Scientist: The target is ribosome-associated factor Y from Gammaproteobacteria: MTLNITSKQMDITPAIREHLEERLAKLGKWQTQLISPHFVLNKVPNGFSVEASIGTPLGNLLASATSDDMYKAINEVEEKLERQLNKLQHKSESRRADERLKDSFEN

The starting nanobody, numbered sequentially along its chain, is: QLQLVESGGGLVQAGGSLRLSCTASGRTLLMGWFRQGPGKEREFVASISVSSGLTYYADSVKGRFTISRDNAKNTLYLQMNSLKSEDTAVYYCAKNDRDYASLNGSSEDGYNVWGKGTRVTVSS

In silico complex, binder last:
């Protein structure tokens, strides 16, 4: 898995990269293939901005967060990605049968 | 909300093309197009992440529609080619100007600012 980090307004320090790698590793709990994870980190007025785009077999996960602390912003994005992965896992486990009965026949 | 202004809708013959525009003001993180046909629920058409440039399309429009954005003008475009009668709808521009999470940008929950819509009618 190759982590891509981009920034226009700040240097990506080894500490920032290490923190991102640690948080990204936590997503392994969901056993979902993560494809081309990409994080964009920037300084913004009054803080820092983090945006993530990570491919999965079910589509791309997108998340963003802004905080006055870069590490807090990274953590918030990771937590949002965890919530999206929970939704995907929960939906997969219920087997689309319930959704098929509800959604397909309403059209 | 007055932050989004759509234009470019109109009447077009099947097989024809239209380009919709949406001018945004203020912070913009995720932008997309949705549409609502007669008697139908509003559905996702296409989205673009402002930071990464990643795009996603509904299956029904893949290969025919192209979403793009002019960063200098803060303007979102939807180029619609090979139009079919089933593309007849009111097209809504939408954006997210706050922190978000979304799968492909395809859920309405990923958007918190909506335009009033522009009507596209495709005649046979």

Colleague: All structures and binding outcomes here are computed predictions, not measurements.

Scientist: Does tyrosine in place of the binder's Ser49 leave binding intact?

Colleague: No, it is predicted to impair binding. Ser49 has no steady target contact, and the tyrosine variant cannot be placed reliably. The ring may need more room than the site offers.

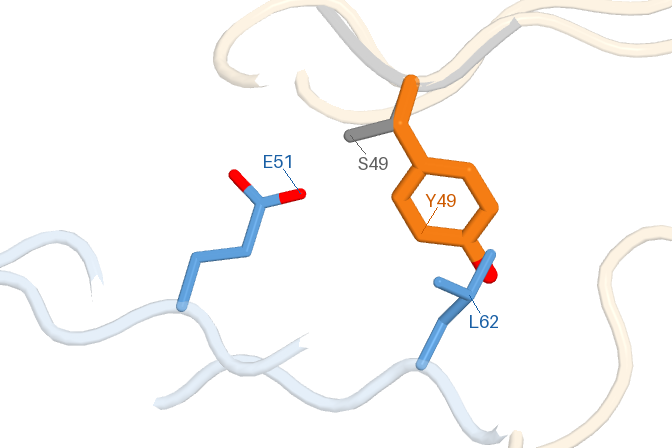
Tyrosine (orange) in place of Ser49 (gray), overlaid on the earlier pose, with target Glu51 and Leu62 (blue). Each close-up shows one of several predicted models, with close polar atoms joined by dashes; some don't hold up in repeat predictions, and the text doesn't count them.

Scientist: With phenylalanine in place of Leu54 and isoleucine in place of Leu103, is binding preserved, improved or reduced?

Colleague: Greatly improved in the prediction, and both edits enter the baseline. Leu54 only grazes target Asn60, whereas phenylalanine rests against both Asn60 and Leu62. Isoleucine keeps the contact with target Leu88 and adds Gly59 and Gln84. Both plausibly bury more nonpolar surface, but this round cannot divide the credit.

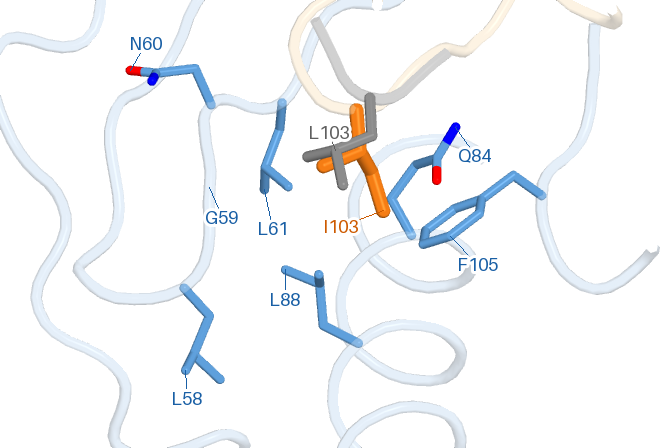
Isoleucine in place of Leu103, with target Gly59, Gln84 and Leu88.

Scientist: Is tryptophan in place of both Arg27 and Ala101 an improvement over the baseline?

Colleague: No, a large predicted step backward. Position 27 trades a hydrogen bond to target Thr66 for glancing contact with Val44 and Glu51. Position 101 still meets target Lys80 and Gln84, and adds Ala63 and Lys87. The lost bond or crowding against the helix could be responsible.

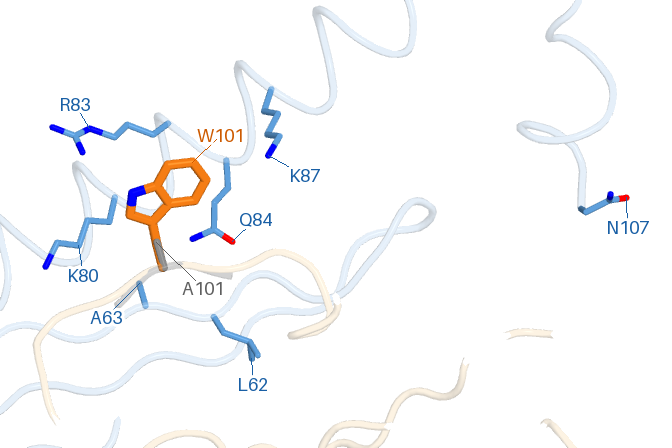
Tryptophan in place of Ala101, with target Ala63, Lys80, Gln84 and Lys87.

Scientist: Does glycine in place of Ala101 make a stronger or weaker binder?

Colleague: A much weaker one, as modelled. Glycine makes a backbone hydrogen bond with target Ser64, but alanine's packing against Lys80 and Gln84 disappears. The pose shifts, creating some contacts and breaking others, including binder Arg27's bond to target Thr66. Alanine's methyl group may seat the loop against the helix.

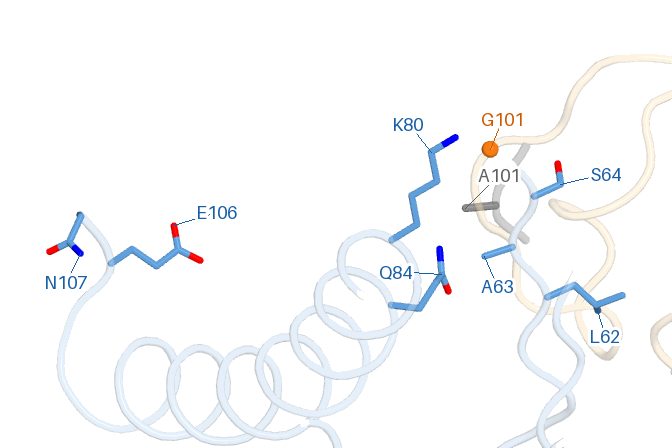
Glycine in place of Ala101, with target Ser64, Lys80 and Gln84.

Scientist: How do valine in place of Tyr100 and leucine in place of Asn104 change binding?

Colleague: They sharply erode predicted binding. Tyr100 lies against target Leu62 and Ser64 and pairs with Ser64's backbone, while Asn104 hydrogen-bonds to target Asn60. The variant has no dependable pose. Losing the ring, the amide or both may undermine pairing along the target strand.

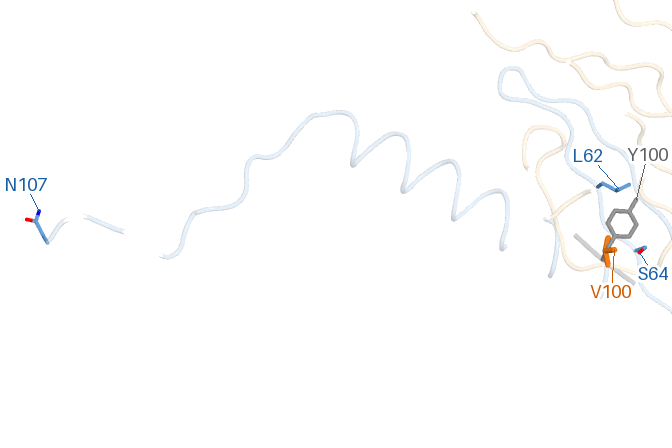
Valine in place of Tyr100, with target Leu62 and Ser64.

Scientist: Good or bad for binding: threonine in place of Tyr56?

Colleague: Very bad, by prediction. Tyr56 only brushes target Asn60, yet with threonine no convincing complex emerges. So light a contact does not explain the loss.

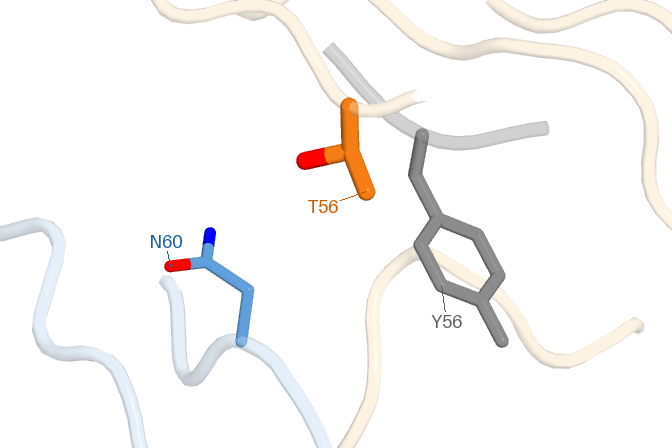
Threonine in place of Tyr56, with target Asn60.

Scientist: Does methionine in place of Asp99 leave binding intact?

Colleague: No, it is expected to impair binding severely. Asp99 sits along target Ser64, Ala65 and Thr66, hydrogen-bonding to Thr66's backbone and side chain. The variant's placement is uncertain, perhaps because methionine cannot replace those polar bonds.

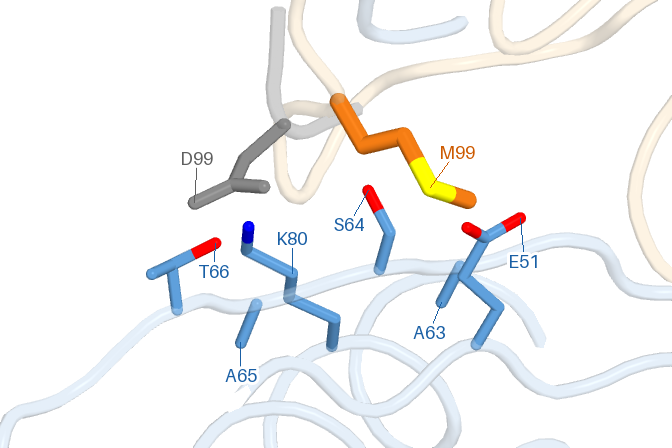
Methionine in place of Asp99, overlaid on the earlier pose, with target Ser64, Ala65 and Thr66.

Scientist: Is binding preserved, improved or reduced with aspartate in place of Gly110?

Colleague: Improved, the prediction says, so Asp110 joins the baseline. Neither residue touches the target steadily, although binder Ser51 now packs against target Glu51. The effect may be indirect; contacts at 110 do not explain it.

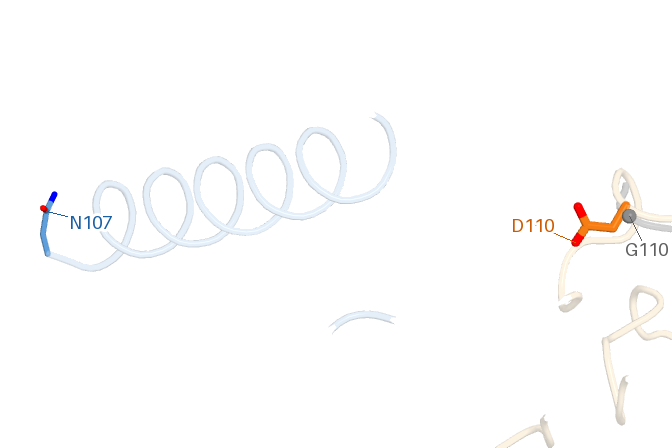
Aspartate in place of Gly110, with target Asn107.

Scientist: Is asparagine in place of Phe54, with leucine in place of Ile103, an improvement?

Colleague: No, it is modelled as a big step backward. Asparagine hydrogen-bonds to target Ser53 but gives up the ring's packing against Asn60 and Leu62. Leucine still meets target Gly59 and Leu88, and its backbone bonds to Gln84. Binder Ser51 loses its packing with target Glu51. Removing the ring looks costly, though neither edit is isolated here.

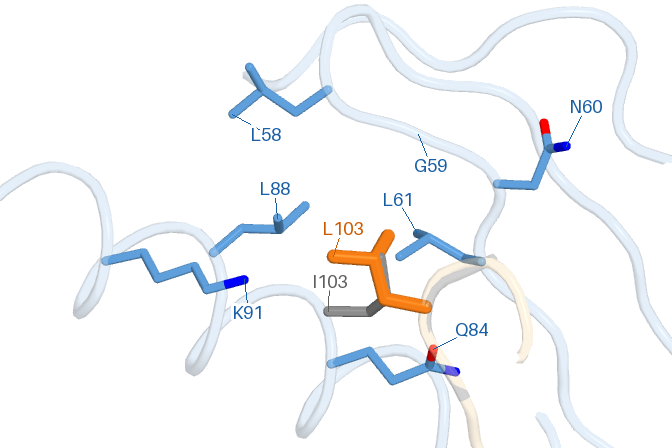
Leucine in place of Ile103, with target Gly59, Gln84 and Leu88.

Scientist: On this newer baseline, is the binder stronger or weaker with glycine in place of Ala101?

Colleague: Again predicted to be far weaker. The methyl that meets target Lys80 and Gln84 is gone, and this time no trustworthy pose appears. Glycine's flexibility may also loosen the loop.

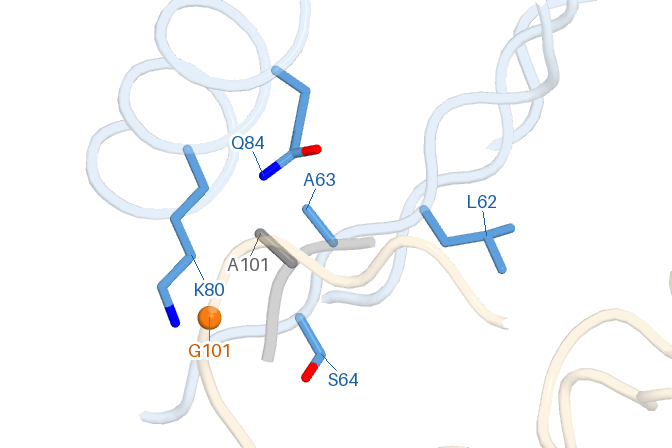
Glycine in place of Ala101, overlaid on the earlier pose, with target Lys80 and Gln84.

Scientist: What does serine in place of the binder's Gly105 do to binding?

Colleague: It erodes computed binding heavily. Glycine skims target Leu62, whereas serine hydrogen-bonds to Asn60's backbone. The pose moves: binder Leu30 and Tyr56 gain contacts, but Arg27 loses target Thr66, and binder Ser51 stops packing against target Val40 and Glu51. The new bonds apparently come at the expense of the wider fit.

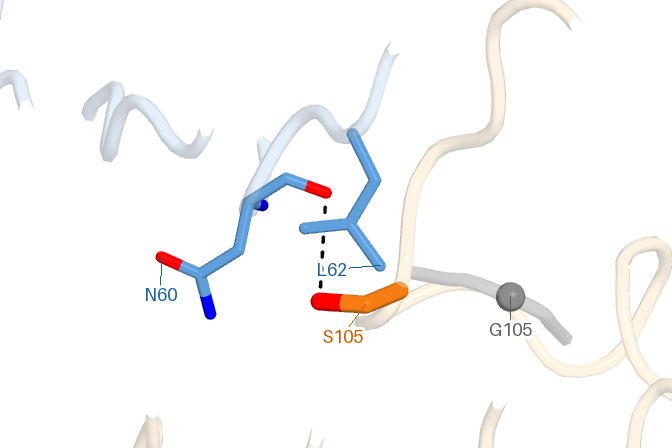
Serine in place of Gly105, with target Asn60 and Leu62.

Scientist: Good or bad: lysine in place of Ser49 and tryptophan in place of Phe54?

Colleague: Very bad for predicted binding. Ser49 hardly reaches target Glu51, while lysine hydrogen-bonds to target Ser53 and the backbone of Ala52. Tryptophan covers target Asn60 and Leu62, as phenylalanine does. Binder Ser51's packing with target Glu51 goes, so added bulk at either position may disturb its neighbours.

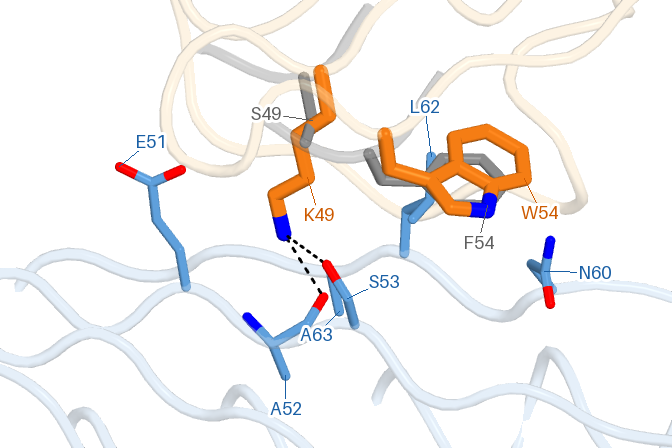
Lysine in place of Ser49 and tryptophan in place of Phe54, with target Ala52, Ser53, Asn60 and Leu62.

Scientist: Do leucine in place of Ile103 and proline in place of Asn104 leave binding intact?

Colleague: No, modelled binding falls steeply. Ile103 rests on target Gly59 and Leu88, and Asn104 pairs with target Asn60's backbone; the variant finds no clear placement. Proline lacks a backbone NH and could break that pairing, though its effect is not separated from leucine's.

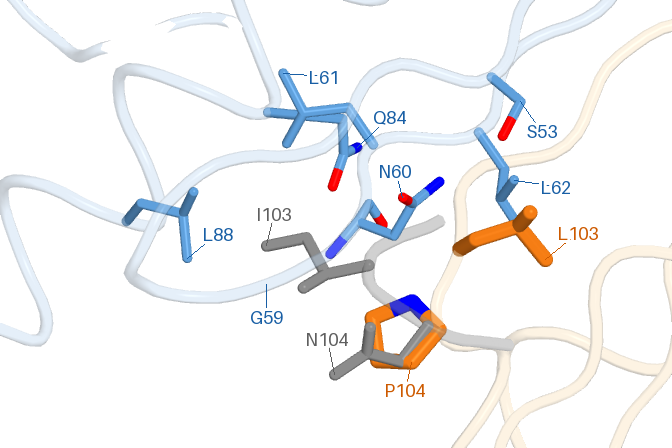
Leucine in place of Ile103 and proline in place of Asn104, overlaid on the earlier pose, with target Gly59, Asn60 and Leu88.

Scientist: Does histidine in place of Ser49 preserve, improve or reduce binding?

Colleague: It reduces predicted binding. Where serine grazes target Glu51, histidine leans on Leu62, but binder Phe54 loses that same leucine, and binder Ser51 no longer packs against target Glu51. Together with the tyrosine and lysine rounds, this suggests position 49 is best kept small.

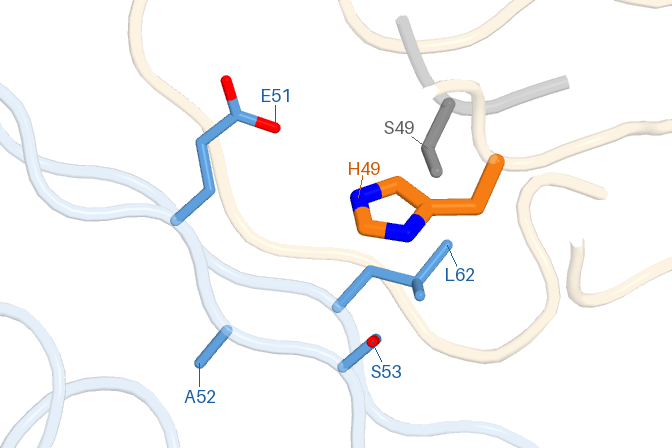
Histidine in place of Ser49, with target Glu51 and Leu62.

Scientist: Is methionine in place of Asp99 an improvement now that Asp110 is present?

Colleague: No, still a major predicted setback. Methionine lies against target Ala65 and Thr66 without aspartate's hydrogen bonds to Ser64 and Thr66. Binder Arg27, Phe54 and Tyr100 also lose contacts, and new ones to target Ser53 and Ser36 apparently fail to compensate.

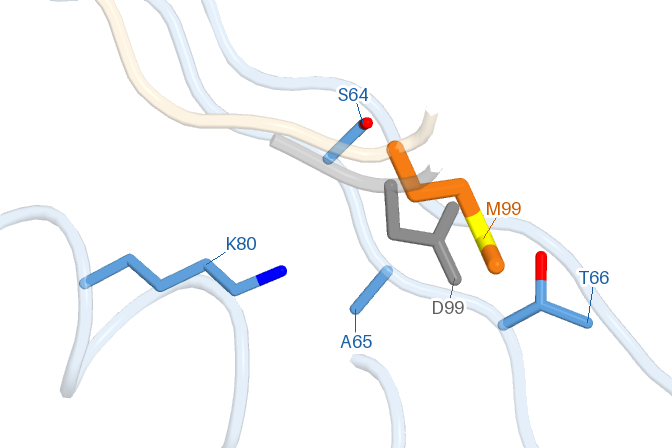
Methionine in place of Asp99, with target Ser64, Ala65 and Thr66.

Scientist: Stronger or weaker with only asparagine in place of Phe54?

Colleague: Weaker, as computed. A hydrogen bond to target Ser53 again replaces packing against Asn60 and Leu62, suggesting this patch prefers a nonpolar cover. The drop is smaller than when Leu103 accompanies this edit, which argues that isoleucine at 103 matters too.

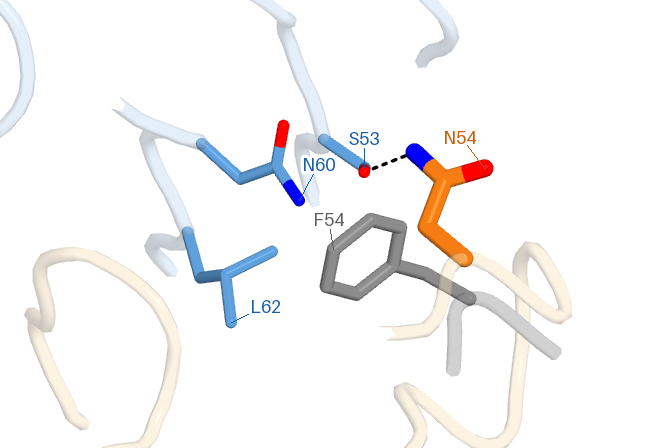
Asparagine in place of Phe54, with target Ser53, Asn60 and Leu62.

Scientist: How does binding change with aspartate in place of Ser102 and leucine in place of Ile103?

Colleague: It is predicted to erode badly. Ser102 pairs backbone to backbone with target Leu62, beside Ile103's contacts with target Gly59 and Leu88. The variant has no reliable bound arrangement. A charge may be hard to bury there, and leucine may share the blame.

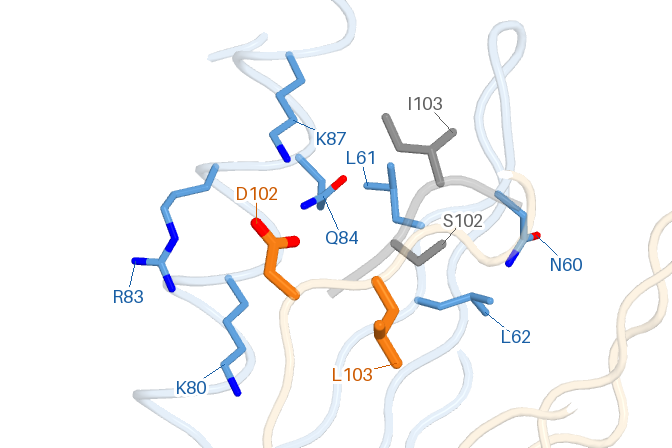
Aspartate in place of Ser102 and leucine in place of Ile103, overlaid on the earlier pose, with target Leu62 and Gln84.

Scientist: Good or bad for binding: leucine in place of Asp99?

Colleague: Very bad in the prediction. Leucine touches target Ala65 and Thr66 but loses the hydrogen bonds to Ser64 and Thr66. Binder Ser102 gains packing with target Leu62, while binder Ser51 loses it with target Glu51. Since leucine roughly matches aspartate's shape and methionine also fares poorly, polarity seems to be what counts.

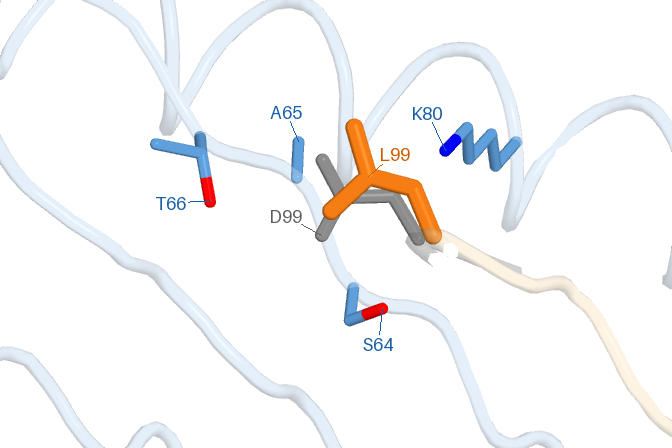
Leucine in place of Asp99, with target Ser64, Ala65 and Thr66.

Scientist: Which design comes out best overall?

Colleague: The one carrying Phe54, Ile103 and Asp110, predicted to bind far better than the start, with a confidently modelled interface: QLQLVESGGGLVQAGGSLRLSCTASGRTLLMGWFRQGPGKEREFVASISVSSGFTYYADSVKGRFTISRDNAKNTLYLQMNSLKSEDTAVYYCAKNDRDYASINGSSEDDYNVWGKGTRVTVSS

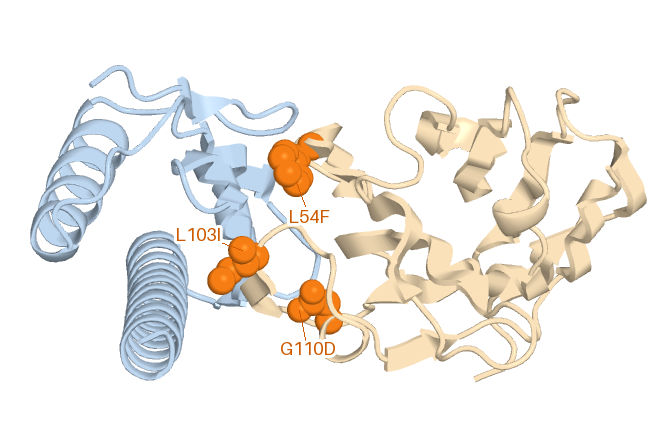
The final complex, with the target pale blue, the binder pale orange, and Phe54, Ile103 and Asp110 as orange spheres.

Scientist: So what does this target want from a binder?

Colleague: The predictions favor a loop that pairs with its strand, joining the backbones of binder Tyr100, Ser102 and Asn104 to target Ser64, Leu62 and Asn60. Along that loop they favor aspartate at 99 to hydrogen-bond with target Ser64 and Thr66, a small alanine at 101 against the helix's Lys80 and Gln84, and isoleucine at 103 against target Gly59 and Leu88.

Around it, they favor phenylalanine at 54 over target Asn60 and Leu62, and aspartate at 110 for unclear reasons. Binder Arg27 adds a hydrogen bond to target Thr66, and binder Ser51, Ser52 and Tyr100 bond to target Glu51.

They disfavor nonpolar residues at 99, glycine at 101, asparagine at 54, threonine at 56, and larger side chains at 49 or 105. A new contact is a poor bargain in these models when it unseats its neighbours.